# An antibody Fv against a PF01883 domain protein from Leptospira interrogans

Target sequence: MATIETIKIQRELTKIKHPELKKDIVSLGMIGSLDIQEGETNILLKTPNQDRRIQIGLEAQIRQVLTKLEGIGKVKIKFEVDPKLVLDDSNKIPGVKM

Starting Fv: VH: QVQLQQPGTDLVKPGASVKLSCKASGYNFAYYYMHWVKQRPGQGLEWIGNILPLNGKINQNEKFKNKATLTVDKSSSTAYMHLSSLTSEDSAVYYCAIDLNAERYWGQGTTLTVSS VL: DIVMTQSQKFMSTSVGDRVSVTCKASQNVDFFLAWYQQKPGQSPKALIYSVTLRHSGVPDRFTGSGSGTDFTLTISDVQSEDLTEYFCEQMYSYPLTFGGGTKLEIK

In silico complex, binder last:
Amino acid sequence: MATIETIKIQRELTKIKHPELKKDIVSLGMIGSLDIQEGETNILLKTPNQDRRIQIGLEAQIRQVLTKLEGIGKVKIKFEVDPKLVLDDSNKIPGVKM
Amino acid sequence: QVQLQQPGTDLVKPGASVKLSCKASGYNFAYYYMHWVKQRPGQGLEWIGNILPLNGKINQNEKFKNKATLTVDKSSSTAYMHLSSLTSEDSAVYYCAIDLNAERYWGQGTTLTVSS
Amino acid sequence: DIVMTQSQKFMSTSVGDRVSVTCKASQNVDFFLAWYQQKPGQSPKALIYSVTLRHSGVPDRFTGSGSGTDFTLTISDVQSEDLTEYFCEQMYSYPLTFGGGTKLEIK
């Protein structure tokens, strides 16, 4: 059983801002589920649409901040589209920017 | 389960236009960017652009700005690419593709032949 | 536009060997680098994303490495079905661009 606390993981995830929405992914409600098992942490992220460049960038940042945590184990990340996340930004659906 | 159905071949004359189709099934069509990719023999792959069916947002390769027009029909879950003023340089296989759950799904490709 | 260069268009190898396919980006693409395999008459198959992460169902003999502008797809214990073409792709910025491809041939 991994002993890492969910609150530690959530704290690290608040450091990650969506590249186009200017808020951290926790405040945006993007954490759909967080399942901690022995040797494995499973994270489901919700997004308003599928934009692979955004997903790749977020996945990489999540891995970067979480690999520092003792007891984190293997990190698995999945994305799910949730249209409800775009309430305030649906009028300005984010473009892909670099 | 995810499927992108494309016609296998299309034969057209120089100077004409063609509308290539990609019928999607097995996922919620509106929320996933549909990509279009050109492949000529010996030329590798060229990204043409993408479109989000939800709102019609397009990101397009400037090289294809005056060649390709991307549209969708949400009611039929079908994406379209209109190619204009066809020349032999447009003879290629054209793929549609999406990304779902970090997996890339490709259509079979449509082989377009522009021949007099 | 970001140019993706695969300097070797053809490479000779033998079943059982280790081979490395290289890809160079004209600028830093961070971790937005993917590898694809394409067999004749088929659509591309995704192998690697984010430089090092294997897609599900991709055999362990495929490994990705590199950073910045220089990337490598390594195939250990080459199998006969691996003697086909490989492309890199950057997704750092639009337009998305592909390397020109490297075809592995029997030595």

The site covered the target's P48–D51 loop, the helical residues from R52 to R63, and F79, V81 and P83 on and just past a strand, with D89–P94 alongside. Each chain is numbered sequentially, not by an antibody scheme. All structures and outcomes here came from computation, not experiment. Each variant was compared with the reference, meaning the best design up to that point.

## The target's Q50–R53 stretch

The first variant paired heavy-chain Y33A with light-chain S93L. The tyrosine had rested against target D51, while the serine only grazed target R53. It ranked far lower, and no reliable complex was predicted. Losing the ring over D51 was a plausible cause, though the leucine may have contributed.

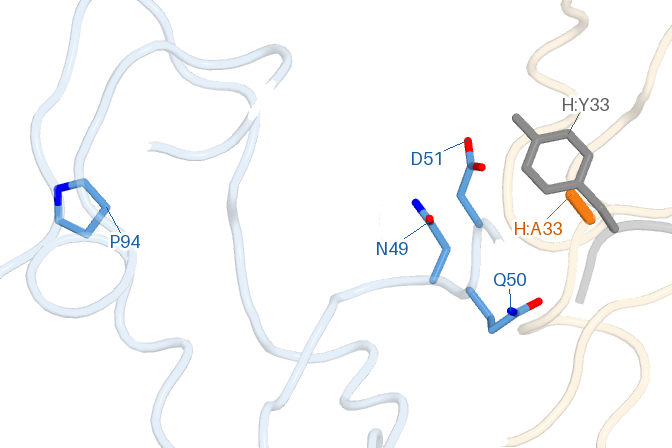
Heavy-chain Y33A near target N49, Q50, D51 and P94, with the old side chain gray, the new one orange and target residues blue, as in the other close-ups. Each close-up shows one of several predicted models, with close polar atoms joined by dashes; the text goes by what most predictions agree on, which may be fewer bonds.

Heavy-chain D99N changed a CDR-H3 aspartate lying against target R52. The result was a predicted loss. Asparagine still touched R52, and since it has nearly the same shape, the missing negative charge was the likely reason.

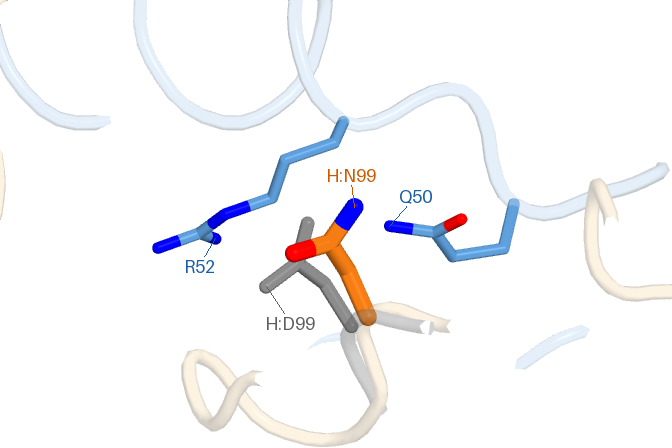
Heavy-chain D99N beside target Q50 and R52.

Heavy-chain D99L came with light-chain F31Q/L96W. The aspartate had met target R52, the phenylalanine had covered A60, and the leucine had brushed R53. This variant ranked far worse and had no dependable binding mode. Removing the acid, making a hydrophobic contact polar and adding bulk could each have hurt.

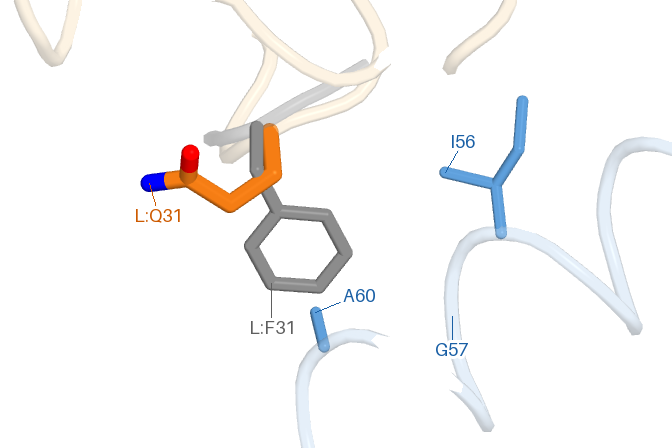
Light-chain F31Q with target I56, G57 and A60, the variant laid onto the earlier design's pose.

Heavy-chain Y32E replaced a CDR-H1 ring that touched target Q50 and V81. A large predicted loss followed, with no trustworthy placement of the Fv. Perhaps a carboxylate was costly to bury beside these uncharged residues.

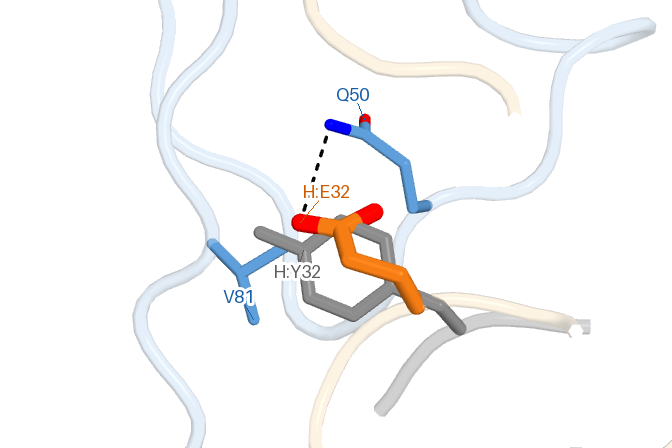
Heavy-chain Y32E next to target Q50 and V81.

## Along the target helix

In light-chain F32Y/L53R, the original phenylalanine had contacted target R53, I56 and G57, and the leucine had leaned on R63. The pair ranked higher and became the reference. The tyrosine kept I56 and G57. The new arginine formed a salt bridge with target E59 and still lay against R63, despite their like charges. That bridge was the most obvious explanation, but neither mutation was tested alone.

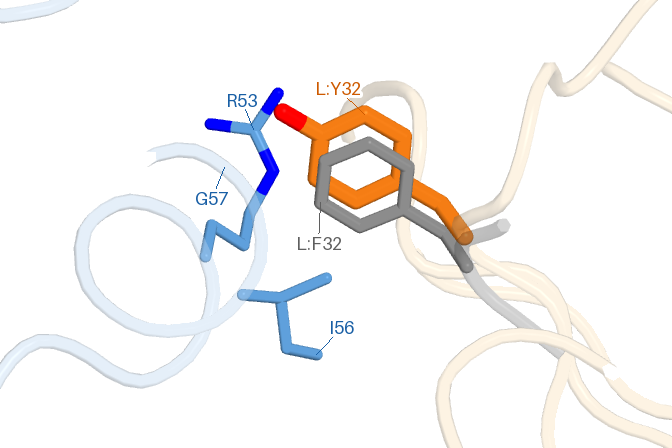
Light-chain F32Y facing target R53, I56 and G57.

Heavy-chain A102F enlarged a CDR-H3 residue that had no consistent contact with the target. It ranked lower, even though the ring reached target Q55, I56, E59 and F79. The contacts did not explain the loss, although crowding or shielding polar groups from water was possible.

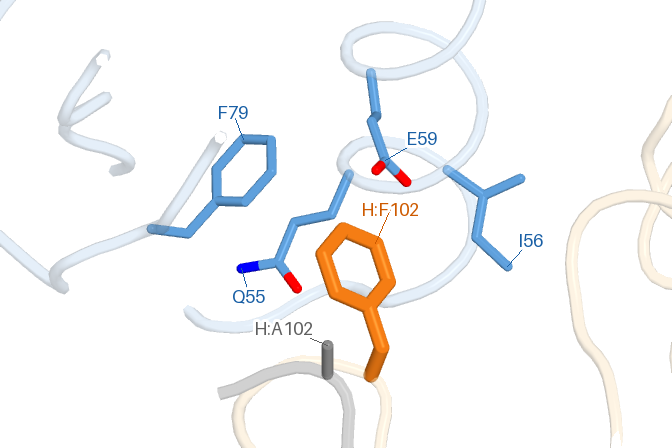
Heavy-chain A102F among target Q55, I56, E59 and F79.

## Around target D51 and R52

Heavy-chain Y33W/E103R/R104A altered the ring on target D51, a glutamate with no stable target contact, and an arginine close to target R52. This was a predicted gain, and all three mutations were carried forward. The tryptophan stayed on D51, hydrogen-bonded to N49 and made a backbone-to-backbone bond with Q50. The new alanine sat against R52, which the new arginine only skimmed. Heavy-chain D99 gained a hydrogen bond to the R52 backbone and also contacted the like-charged D51. Relief of arginine–arginine repulsion and better bonding to the loop probably helped, in unknown proportions.

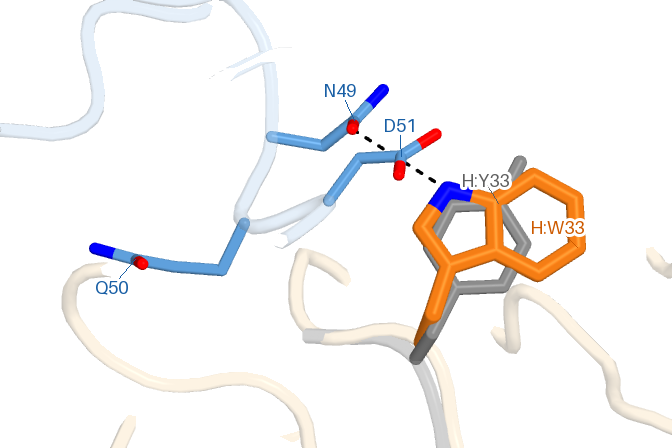
Heavy-chain Y33W against target N49, Q50 and D51.

Next came heavy-chain D99S with light-chain S93Q. In this reference the aspartate touched target D51 and held R52 by a salt bridge and a backbone hydrogen bond, while the serine hardly reached R53. The variant ranked far lower. Neither new residue kept a steady contact, and the pose shifted. Heavy-chain N101 lost its bond to target Q50, heavy-chain A104 left R52, and light-chain M91 left I56. Together with D99N, this suggested that the aspartate helped anchor the Fv.

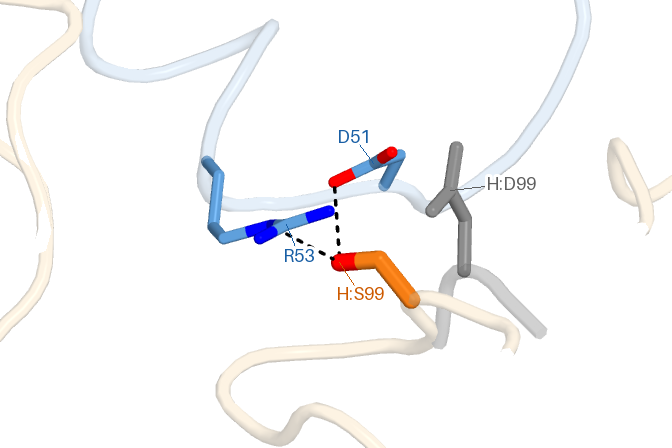
Heavy-chain D99S with target D51 and R53, the old binder laid onto the new pose.

Light-chain M91D changed a CDR-L3 methionine that touched target R52, R53 and I56 and bonded to R53 through its backbone. The ranking was essentially unchanged, so methionine stayed. Aspartate added a salt bridge to R52 and kept the backbone bond, but packing against R53 disappeared, as did heavy-chain A104's contact with R52. The electrostatic benefit and the lost packing may have cancelled.

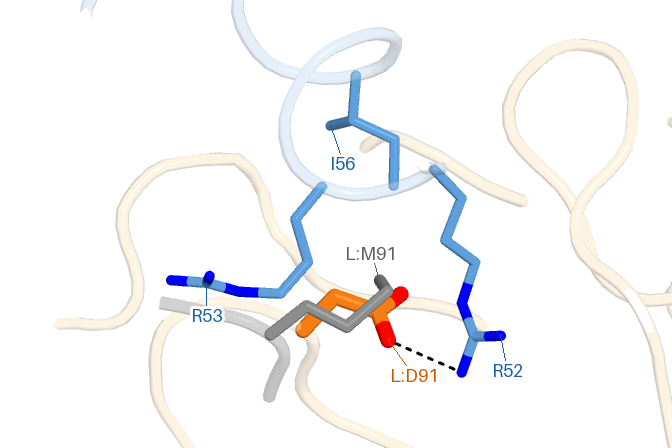
Light-chain M91D beside target R52, R53 and I56.

## The flanks at V81 and E59, and the center between them

Heavy-chain Y31S/A104G shrank two side chains. The tyrosine had covered target V81 and P83, with its backbone bonded to Q50, and the alanine had touched R52. The predicted loss was large. Serine kept the backbone bond but contacted N49 in place of V81 and P83, and glycine made no lasting contact. Heavy-chain W33 lost its bond to Q50 and heavy-chain D99 left D51, while light-chain Y36 gained a hydrogen bond to R52. The lost nonpolar packing probably mattered, and glycine may also have loosened CDR-H3.

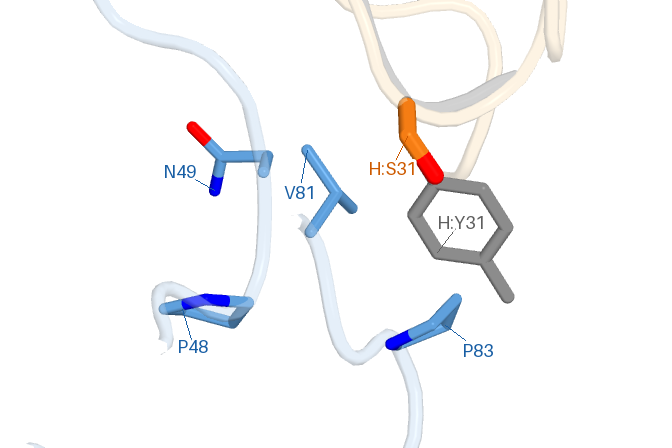
Heavy-chain Y31S near target P48, N49, V81 and P83.

Light-chain Y49F/S93D/Y94T involved a framework tyrosine hydrogen-bonded to target E59, a serine at the fringe of target R53, and a tyrosine lying against that arginine. It ranked far worse. Phenylalanine still touched E59 but had no hydroxyl to bond with it. The aspartate contacted target K97, and threonine scarcely reached R53. Either tyrosine, or both, could have accounted for the drop.

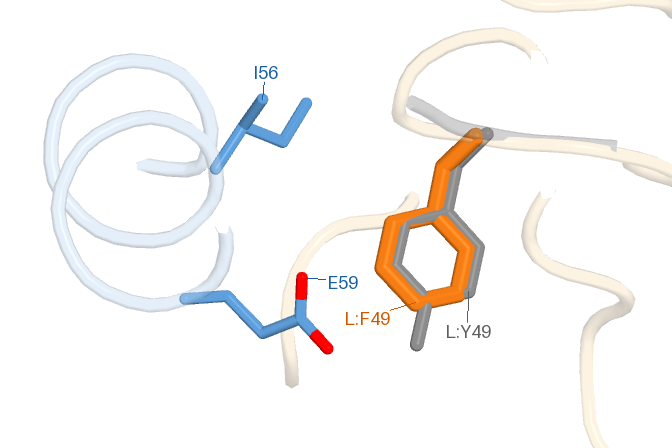
Light-chain Y49F alongside target I56 and E59.

Heavy-chain W33A was combined with light-chain R53L. The tryptophan had engaged target N49, Q50 and D51, and the arginine had paired with E59 and touched R63. This variant fell far below the reference and gave no credible complex. Leucine had been compatible with the starting pose, whereas both variants with alanine at heavy-chain 33 lacked a reliable one, which cast more suspicion on the missing ring.

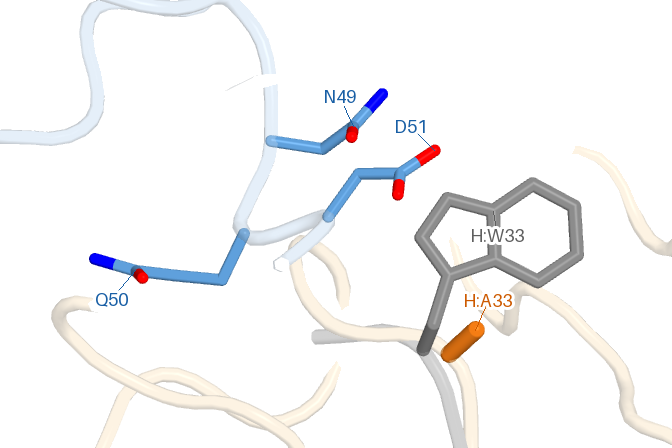
Heavy-chain W33A with target N49, Q50 and D51, the variant laid onto the earlier design's pose.

Heavy-chain Y31L and light-chain Y49N replaced the tyrosine over target V81 and P83 and the one bonded to E59. The outcome was a large predicted loss, with the docking left uncertain. Leucine is hydrophobic and asparagine can hydrogen-bond, but neither has tyrosine's reach or flat face, so both flanks may have weakened.

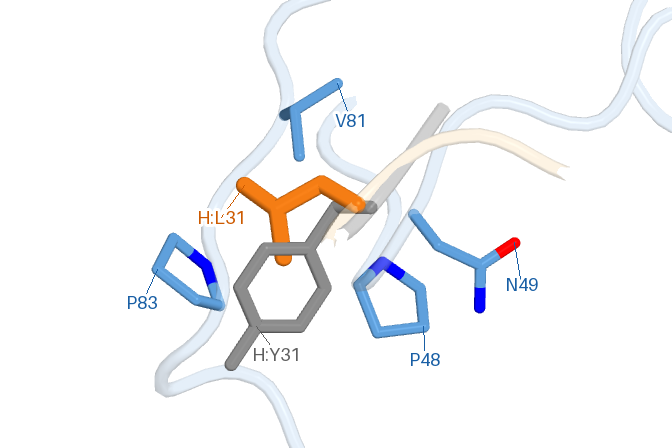
Heavy-chain Y31L near target P48, N49, V81 and P83.

Heavy-chain D99R/R103S/A104S changed the aspartate bridging to target R52, the arginine that glanced off it, and the alanine against it. It ranked far lower, and no convincing pose emerged. Placing a positive charge where an acid had met R52 was the likeliest problem, though the serines were not tested separately.

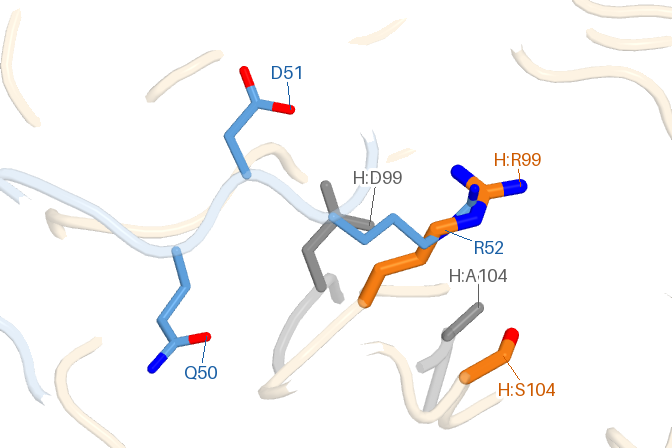
Heavy-chain D99R/A104S with target Q50, D51 and R52, the variant laid onto the earlier design's pose.

Heavy-chain R103P came with light-chain Y49L/R53L. The heavy-chain arginine had been marginal to target R52, and both light-chain residues had bonded to E59. The combination ranked far worse. The leucine at 49 touched target I56, while the other leucine and the proline had no steady partner. Heavy-chain W33 and N101 lost backbone bonds to Q50, although heavy-chain N55 picked up contacts with N91 and K92. Stripping E59 of these polar partners probably hurt, and proline may have distorted CDR-H3.

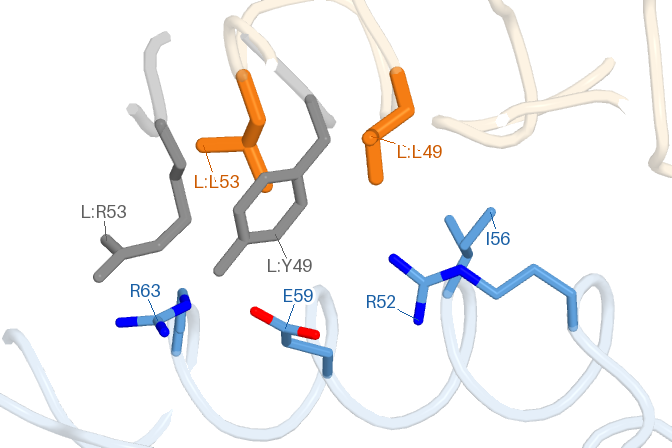
Light-chain Y49L/R53L with target R52, I56, E59 and R63.

## The rings beside target Q50 and R53

Heavy-chain Y32S shortened a tyrosine that, in this reference, touched only target Q50. It ranked higher and was kept. Serine still met Q50, and CDR-H3 gained contacts: heavy-chain L100 with Q50, and heavy-chain N101 and A102 with F79. Light-chain Y32 lost its contact with I56. The smaller residue may have let CDR-H3 settle against the target. Y32E had been tried in a different background, but the contrast suggested that its trouble was glutamate's charge or length more than the absent ring.

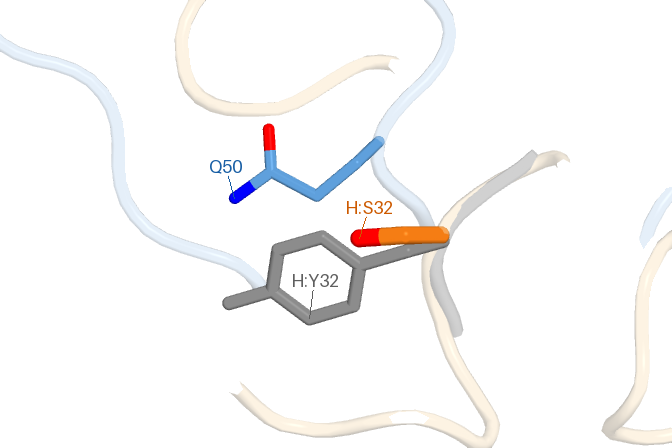
Heavy-chain Y32S beside target Q50.

Light-chain Y94W enlarged the ring lying against target R53. It ranked about level with the reference, and tyrosine was retained. Tryptophan made the same contact, while heavy-chain K57 lost a hydrogen bond to the backbone of target D89. Either aromatic face seemed adequate for the arginine.

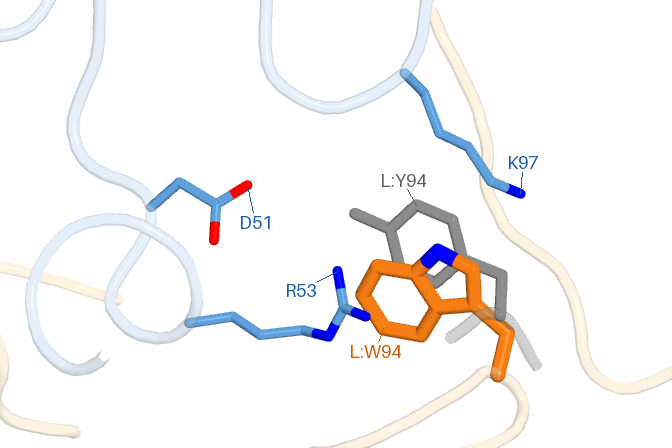
Light-chain Y94W with target D51, R53 and K97.

## The whole interface

The best design carried heavy-chain Y32S/Y33W/E103R/R104A and light-chain F32Y/L53R. It ranked far higher than the start, and its interface was predicted with confidence.

Final Fv: VH: QVQLQQPGTDLVKPGASVKLSCKASGYNFAYSWMHWVKQRPGQGLEWIGNILPLNGKINQNEKFKNKATLTVDKSSSTAYMHLSSLTSEDSAVYYCAIDLNARAYWGQGTTLTVSS VL: DIVMTQSQKFMSTSVGDRVSVTCKASQNVDFYLAWYQQKPGQSPKALIYSVTRRHSGVPDRFTGSGSGTDFTLTISDVQSEDLTEYFCEQMYSYPLTFGGGTKLEIK

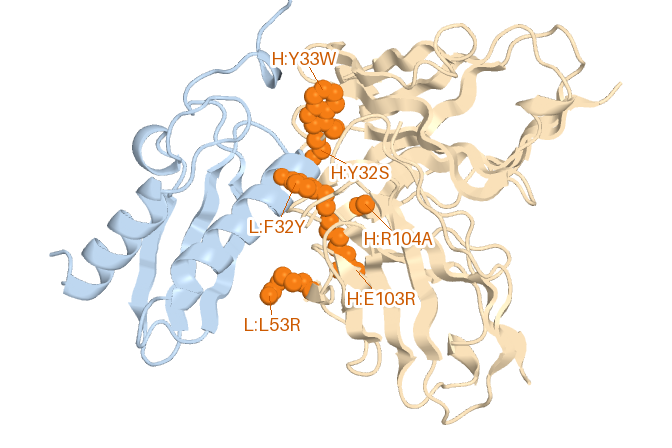
The final complex, with the target pale blue, the binder pale orange and side chains that differ from the start as orange spheres.

At the center, the predictions favored an acid facing target R52. Heavy-chain D99 supplied it, joined in the final model by light-chain E89, and even the conservative asparagine at 99 ranked lower. Beside it, alanine at heavy-chain 104 appeared preferable to arginine. The target's N49–D51 loop favored a large aromatic at heavy-chain 33, ideally one able to hydrogen-bond, and a small neutral residue at heavy-chain 32.

On the flanks, the favored designs had heavy-chain Y31 covering target V81 and P83, and light-chain Y49 and R53 bonding to target E59. They also kept an aromatic at light-chain 94 against target R53. These preferences, like those at heavy-chain 33 and 104, rested largely on combined mutations and are less certain.

The predictions argued against removing the acid at heavy-chain 99, placing glutamate at heavy-chain 32, enlarging heavy-chain 102 to phenylalanine, or trimming the rings at heavy-chain 31 and 33 and light-chain 49 and 94. An added salt bridge or a bigger ring did not by itself guarantee a predicted gain.